# Side-chain edits in a minibinder against an RNA polymerase alpha subunit C-terminal domain protein

The target is a protein from an unclassified Sphingobacterium that contains an RNA polymerase alpha subunit C-terminal domain, and the sequence used may represent just one domain. Its binding site is a largely helical, hydrophobic surface bordered by loops and charged side chains.

Target sequence: MGDNGYIHDIVLESDLLHFRKELSEKTLSTLHKHGIITVADLTACSYGGLATMDGLGQKSLLEISCFVKELGKWATEF

Starting binder, 79 residues: SVYREMMSRGWGRLYRILDRVVEEAVRREVGALATFFRIVRTIMRKRREFGLSDRDIVRIARHFWQMFFREAEEHRRAQ

In silico complex, binder last:
């Protein structure tokens, strides 16, 4: 059982509303409207799946891409 | 409580260091993801000095993460 896995779970379990600086209110509300509530819910989505969601324009998709990329960087560090 | 446990273990200095990390992150409006990783990195750097177990690390990280969320929300509402 990896210790870093338990640390990563802390973020994965978090409500996306924690990340108001990383994701705009429009992006957050749209994700919630589609039932994507936690960081884990978001990371389970494919880009293609996200791109089909009403209300997620190119700006929102870029925000999400940057957020997931940043999450991945920190995940490799711990 | 995590506060009481850390004080009883003699980890008061570690508590103050992490409390300051959260305080500054709230004041400077640092993003939550960056703040979380700063909390964890600080704990990991102090792991050997304080003899932290893996369970200690997770429990402390979760505590300060939750503190950050509460204080950041209070800060935002006061704006």
């Amino acid at each position: 059982m990896g210790d870093n896995g338990y640390i990563h779970d802390i973020v994965l379990e978090s409500d996306l509303l924690h990340f108001r600086k990383e994701l705009s209110e429009k992006t957050l509300s749209t994700l919630h409207k589609h039932g994507i509530i936690t960081v884990a819910d978001l990371t389970a989505c494919s880009y293609g799946g996200l791109a089909t969601m009403d209300g997620l324009g190119q700006k929102s998709l870029l925000e999400i891409s940057c957020f997931v990329k940043e999450l991945g960087k920190w995940a490799t560090e711990f | 409580s995590v506060y009481r446990e850390m004080m009883s273990r003699g980890w008061g200095r570690l508590y103050r260091i992490l409390d300051r990390v959260v305080e500054e992150a709230v004041r400077r409006e640092v993003g939550a993801l960056a703040t979380f990783f700063r909390i964890v990195r600080t704990i990991m750097r102090k792991r050997r000095e304080f003899g932290l177990s893996d369970r200690d690390i997770v429990r402390i990280a979760r505590h300060f993460w939750q503190m950050f969320f509460r204080e950041a929300e209070e800060h935002r509402r006061a704006q």

All structures and outcomes here are computed, with binding judged by a score for the predicted interface and never measured. Each round edits the incumbent, the best design so far, and is compared with it. Edited residues belong to the binder and their contact partners to the target. Because edits come in groups, individual contributions can only be inferred.

## Round 1: Leu33Val, Phe37Ile, Glu73Lys

In binder helix 3, Leu33 lies against target Phe19, Phe67, Glu70 and Leu71, and Phe37 against Trp74 and Phe78. In helix 4, Glu73 pairs with target Arg20. Predicted binding is far weaker after these edits, and no reliable pose emerges. Smaller, β-branched side chains may underfill the hydrophobic surface, while lysine could repel Arg20.

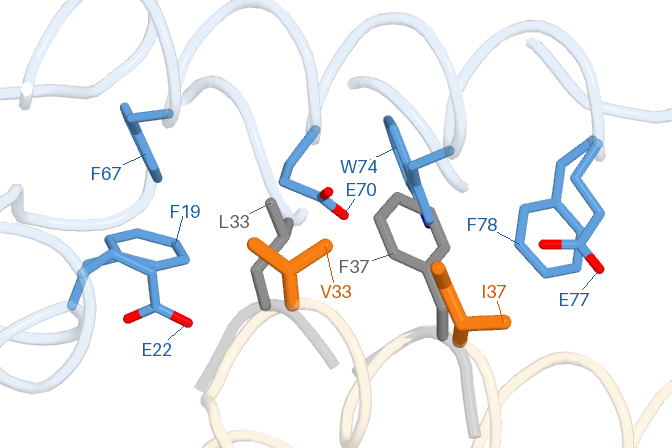
Leu33Val and Phe37Ile near target Phe19, Phe67 and Trp74, with old side chains gray, new ones orange and target residues blue. In every panel, a dashed line is a polar contact in that particular model; the text follows the consensus of the predictions, so the two can differ.

## Round 2: Ala32Lys, Arg62Lys

Ala32, in helix 3, rests on target Phe19 and hydrogen-bonds through its backbone to Glu22; Arg62, in helix 4, touches Ile10. The variant ranks far lower and cannot be placed confidently. A long, charged lysine may fit poorly in alanine's space.

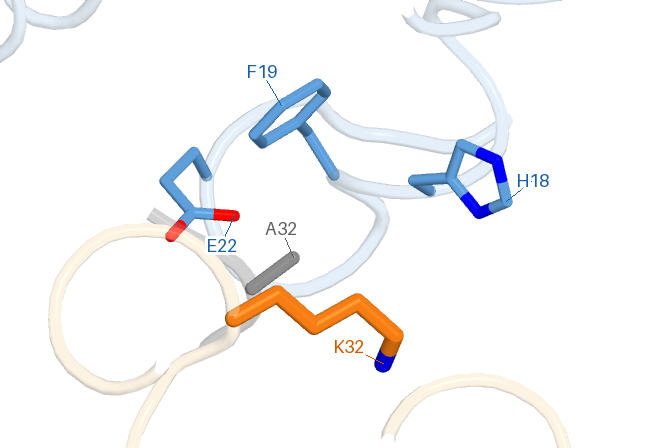
Ala32Lys beside target His18, Phe19 and Glu22.

## Round 3: Phe37Gly, Arg41Glu, Ile57Phe

Phe37 covers target Trp74 and Phe78, Arg41 contacts Glu77 and Phe78, and Ile57 meets Ile7. The combination is predicted to be damaging. Phe57 retains Ile7, but Gly37 only grazes the aromatics and Glu41 has no stable partner. Losing both ring packing and a salt bridge probably loosens helix 3, whose backbone bonds to target Glu22 also disappear.

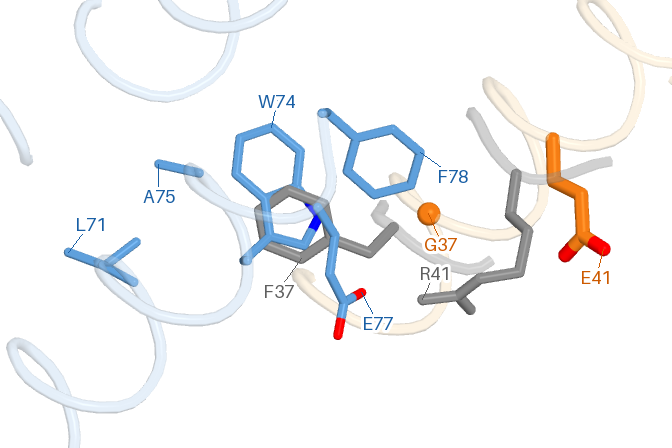
Phe37Gly and Arg41Glu near target Trp74, Glu77 and Phe78.

## Round 4: Phe37Leu, Val58Trp

Phe37 is replaced again, along with Val58, which touches target Tyr6 from helix 4. The result is inferior by the score. Leu37 keeps both aromatic partners, whereas Trp58 moves to Ile10, and the hydrogen bond to target Ser14 and salt bridge to Arg20 are lost. The bulky indole may displace helix 4.

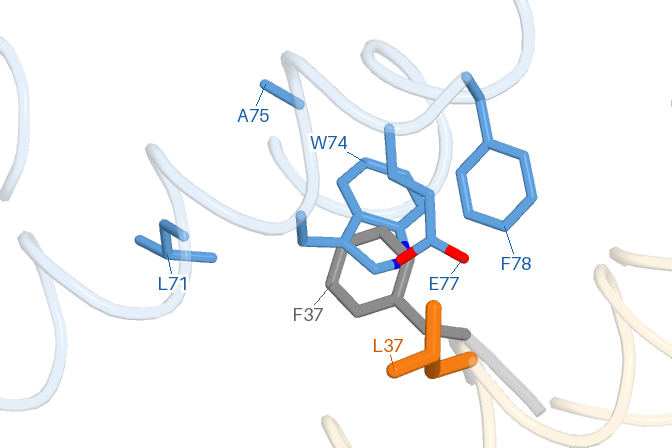
Phe37Leu against target Trp74 and Phe78.

## Round 5: Glu29Gln, Leu33Tyr

Glu29, in a binder loop, forms a salt bridge with target Lys21, while Leu33 occupies the patch around Phe67. Predicted binding falls sharply. Gln29 scarcely reaches Lys21. Tyr33 adds contacts, including hydrogen bonds to the backbone of target Phe67 and Leu71, but binder Arg41 loses Glu77 and Phe78. The new contacts apparently cannot repay two lost salt bridges.

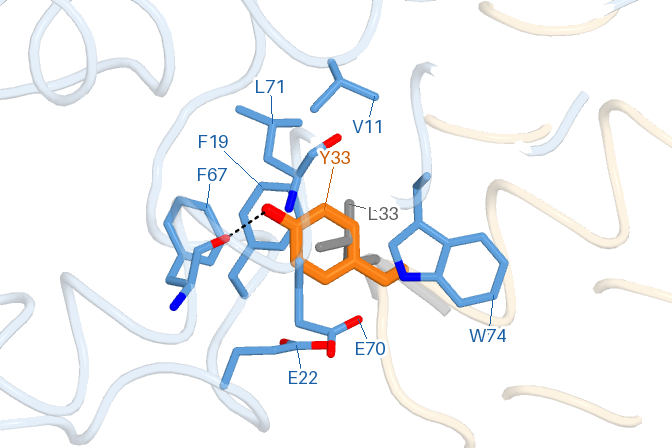
Leu33Tyr among target Phe19, Phe67, Leu71 and Trp74.

## Round 6: Ile17Glu, Asp54Asn, Trp65Arg

Ile17, in helix 2, has no persistent target contact. In helix 4, Asp54 sits near the like-charged target Asp3, and Trp65 contacts Ile10, Ser14, His18 and Phe19. Predicted binding is stronger, and this variant becomes the incumbent.

Glu17 stays off the interface. Asn54 lies against target Tyr6 and hydrogen-bonds to it. Arg65 forms a salt bridge with Glu13 and a hydrogen bond to the Ile10 backbone, while contacting both side chains. Removing a repulsion and adding a positive charge plausibly suit this acidic flank, even though binder Glu73 loses its bridge to Arg20.

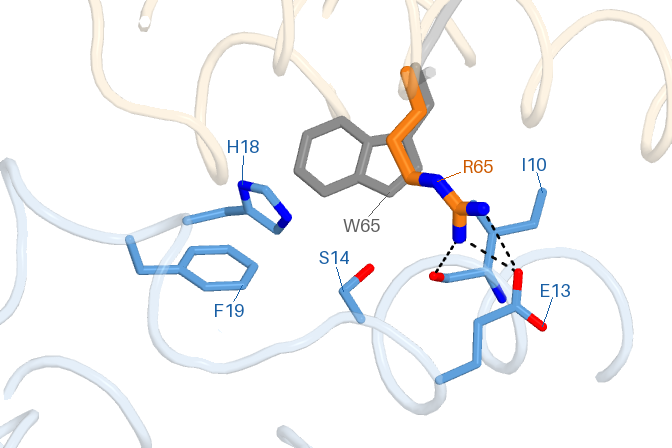
Trp65Arg near target Ile10, Glu13 and Ser14.

## Round 7: Glu29Arg, Phe37Trp, Val58Leu

In the new incumbent, Glu29 pairs with target Lys21, Phe37 touches Lys73, Trp74 and Phe78, and Val58 meets Tyr6. This variant ranks much lower. Leu58 keeps Tyr6 and Trp37 trades Lys73 for Ile7, but Arg29 hardly contacts Lys21. The charge reversal is a likely cost, perhaps compounded by tryptophan's bulk.

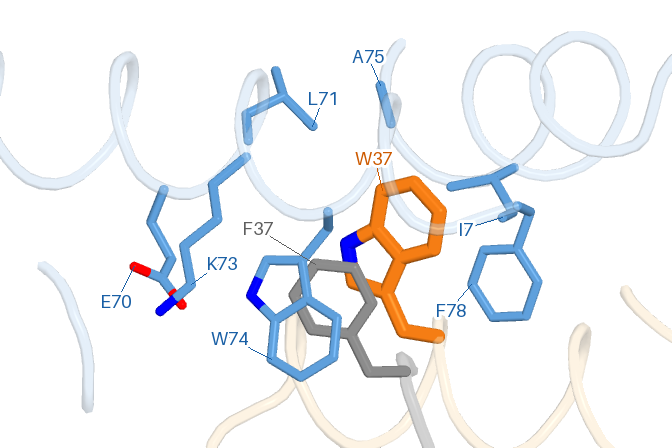
Phe37Trp near target Ile7, Trp74 and Phe78.

## Round 8: Ala32Asp, Arg62Lys, Arg65Tyr

Ala32 adjoins target Phe19 and Glu22, and both arginines now form salt bridges with Glu13. The edits are predicted to be severely damaging, leaving no dependable pose. Aspartate may be repelled by Glu22, and tyrosine cannot supply the charge that pairs with Glu13.

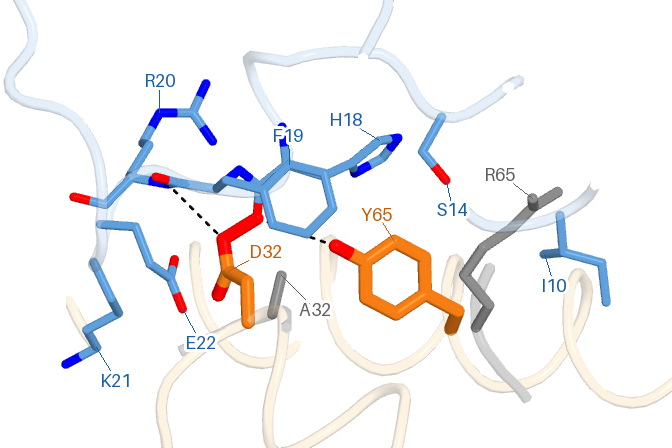
Ala32Asp and Arg65Tyr with target Ile10, Phe19 and Glu22.

## Round 9: Val21Ile, Phe36Met

Binder Val21, in helix 2, makes no lasting target contact; Phe36, in helix 3, sits against target Val11, Phe19 and Trp74. The pair is superior by the score and is carried forward.

Ile21 remains away from the target, and Met36 keeps the same partners. Binder Phe37 gains Glu77 and Ala61 gains Ile10, while Val40 loses Ile7. Flexible methionine may let the helices settle better than a rigid ring does, although Ile21 could contribute through the binder's own fold.

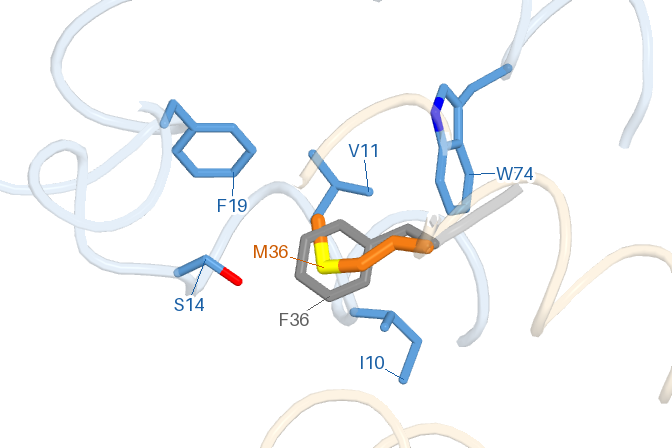
Phe36Met among target Val11, Phe19 and Trp74.

## Round 10: Leu33Glu, Asn54Val

Leu33 is now surrounded by target residues including Val11, Phe19, Phe67, Leu71 and Trp74, and Asn54 hydrogen-bonds to Tyr6. Predicted binding is much weaker, with no credible pose. Burying a carboxylate in this hydrophobic pocket is probably costly, and valine's side chain cannot hydrogen-bond.

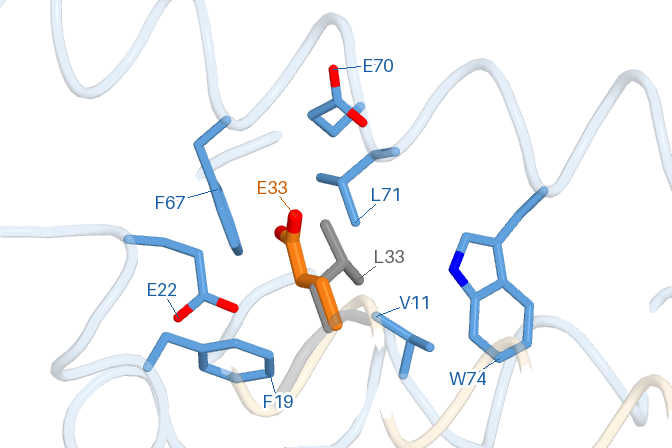
Leu33Glu near target Phe19, Phe67 and Leu71, with the variant overlaid on the earlier design's pose.

## Round 11: Phe37Lys, Arg65Phe

Phe37 lies on target Trp74, Glu77 and Phe78, while Arg65 engages Ile10 and Glu13. The variant ranks lower. Lys37 keeps Trp74 and finds a salt bridge with Glu70, but gives up Glu77 and Phe78. Phe65 touches Ile7 and Ile10 without polar bonds. Each side chain seems less suited to its surroundings than its predecessor.

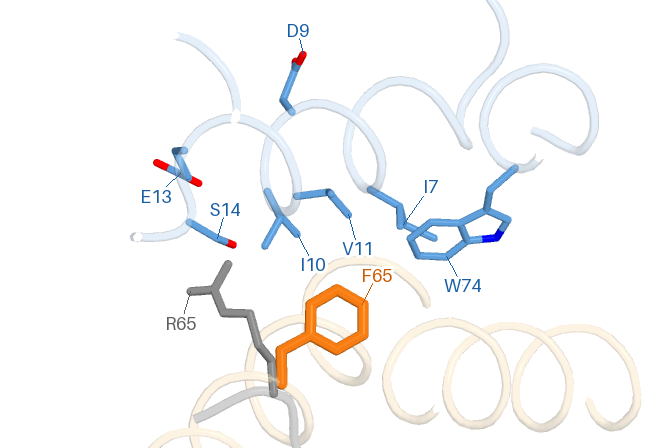
Arg65Phe near target Ile7, Ile10 and Glu13.

## Round 12: Ala32Lys, Leu33Arg

Both original residues touch target Phe19 and bond to Glu22 through their backbones. The replacements prove far inferior by the score, and the pose is unresolved. Despite the nearby target Glu22 and Glu70, this pocket appears too hydrophobic for long, positively charged side chains.

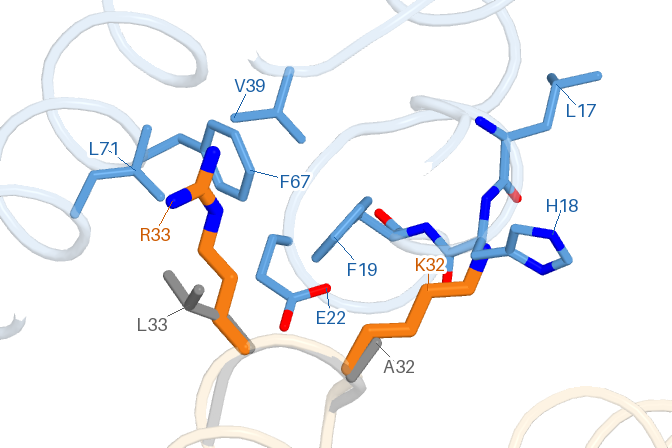
Ala32Lys and Leu33Arg near target Phe19, Glu22 and Phe67, superimposed on the earlier design's pose.

## Round 13: Asn54Gln, Glu73Leu

Asn54 hydrogen-bonds to target Tyr6, whereas binder Glu73 now only brushes Arg20. The edits are predicted to be tolerated, ranking about level with the incumbent, which is retained. Gln54 touches Tyr6 without the hydrogen bond, and Leu73 has no regular partner. That bond may be dispensable, or offset by new packing from binder Val40 and Ile57.

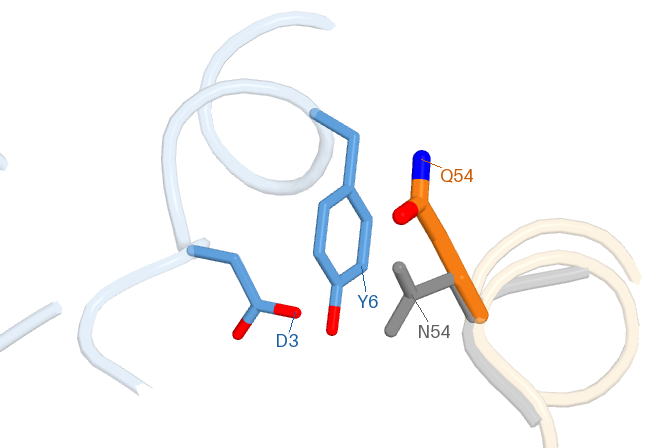
Asn54Gln beside target Asp3 and Tyr6.

## Round 14: Gly31Thr, Asn54His, Phe69Glu

Loop residue Gly31 skims target Lys21 and Glu22, Asn54 binds Tyr6, and Phe69, in helix 4, rests on Ser14 and His18. Predicted binding weakens greatly. Yet Thr31 hydrogen-bonds to Glu22, His54 to Tyr6 and Glu69 to Ser14. Binder Met36 and Val40 both lose Trp74, suggesting that peripheral bonds come at the expense of central packing.

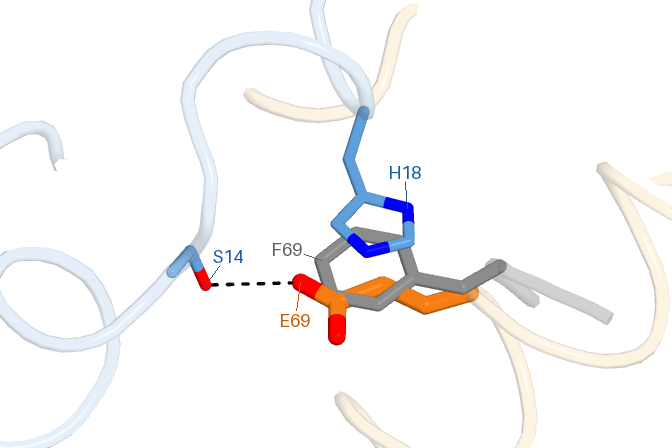
Phe69Glu beside target Ser14 and His18.

## Round 15: Ala32Phe, Met36Phe

Ala32 and Met36 share target Phe19, and Met36 also reaches Val11 and Trp74. Installing both rings is predicted to be highly damaging. Phe32 keeps alanine's contacts, but Phe36 exchanges Phe19 for Ile10, and binder Leu33 loses Val11. Crowding around Phe19 is a plausible cause.

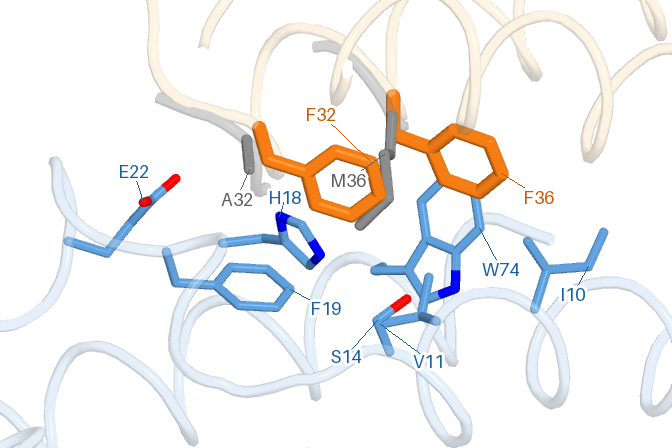
Ala32Phe and Met36Phe around target Val11, Phe19 and Trp74.

## Round 16: Ala34Tyr, Met36Asp

Ala34, in helix 3, has only marginal contact with target Glu22, while Met36 fills the space between Val11, Phe19 and Trp74. The design ranks far lower. Tyr34 remains marginal, and Asp36 loses Val11 and hardly reaches either ring. A short, charged side chain probably leaves this hydrophobic space unfilled.

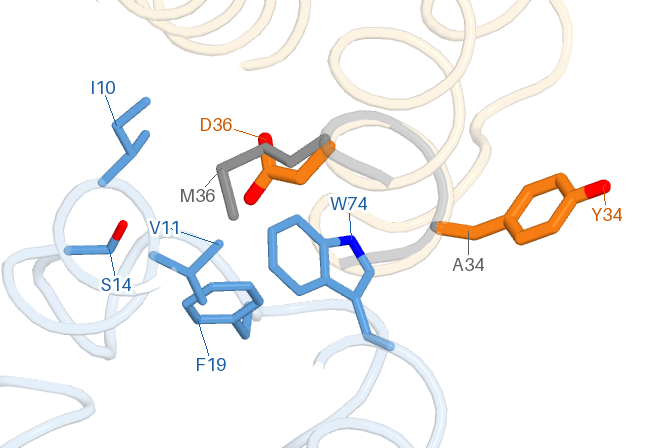
Ala34Tyr and Met36Asp, with target Val11, Phe19 and Trp74.

## Round 17: Ala32Leu, Arg41Gln

Ala32 sits on target Phe19, and Arg41 is now only loosely associated with Glu77 and Phe78. Predicted binding is markedly weaker. Leu32 adds His18, and Gln41 hydrogen-bonds to Glu77 and contacts Phe78. However, binder Leu33 and Met36 lose Val11, and Met36 also loses Phe19, as though leucine props helix 3 away from the target.

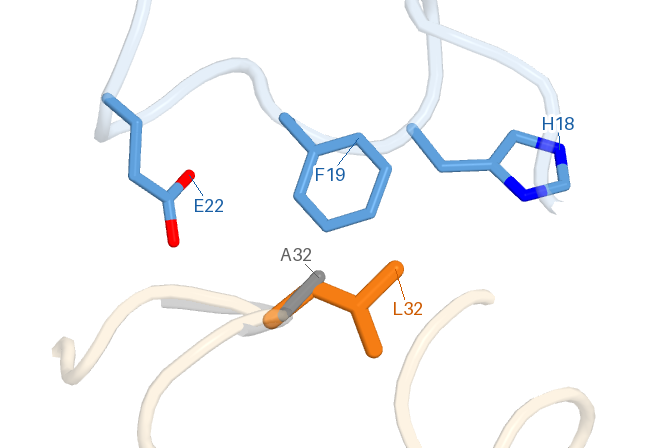
Ala32Leu against target His18, Phe19 and Glu22.

## Round 18: Glu29Asp, Ala32Val, Phe69Leu

Glu29 pairs with target Lys21, Ala32 touches Phe19, and Phe69 covers Ser14 and His18. The variant is inferior by the score, though less drastically than the previous one. Asp29 preserves the salt bridge, Val32 adds His18, and Leu69 keeps only His18. Binder Leu33 and Met36 lose the same contacts as in round 17, so even valine may be too large.

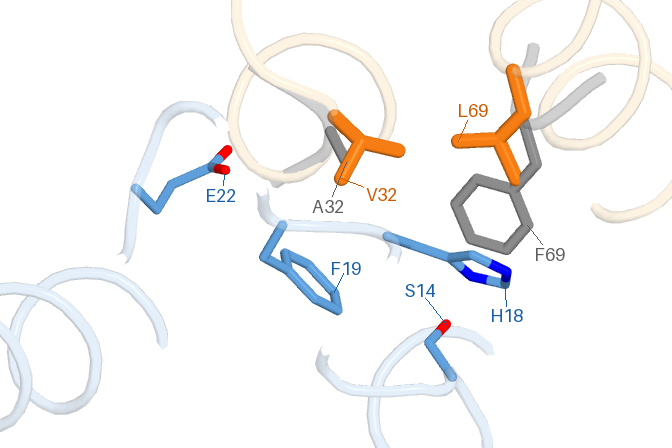
Ala32Val and Phe69Leu near target Ser14, His18 and Phe19.

## The resulting design

The best design is the round 9 variant, carrying Ile17Glu, Val21Ile, Phe36Met, Asp54Asn and Trp65Arg. Its interface is modelled with confidence, and its predicted binding is far stronger than that of the starting binder.

Final sequence: SVYREMMSRGWGRLYRELDRIVEEAVRREVGALATMFRIVRTIMRKRREFGLSNRDIVRIARHFRQMFFREAEEHRRAQ

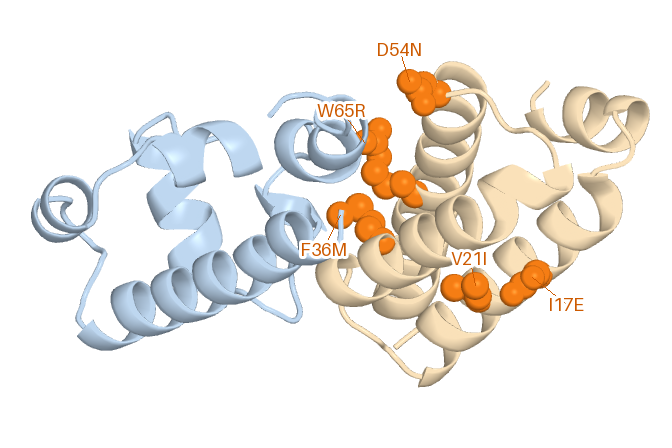
The whole final complex, with the target pale blue, the binder pale orange and side chains that differ from the start as orange spheres.

## What the target wants from a binder

The predictions favor a closely fitted hydrophobic face on binder helix 3. Ala32 provides a small side chain against target Phe19, Leu33 fills the pocket lined by Phe67 and Leu71, and flexible Met36 lies among Val11, Phe19 and Trp74. Phe37, supported by Val40 and Met44, covers the Trp74 and Phe78 region. Every variant replacing Ala32, Leu33 or Phe37 ranks lower, although always alongside other edits.

Around this core, the predictions favor complementary charge: an acid at binder position 29 for target Lys21, and arginines at 62 and 65 for Glu13. A neutral amide at binder position 54 suits Tyr6 without repelling Asp3, and Phe69 covers Ser14 and His18. Binder position 73 appears permissive.

The changes to avoid are bulk at binder position 32, charge at 32, 33, 36 or 37, and extra peripheral contacts that disturb the hydrophobic core.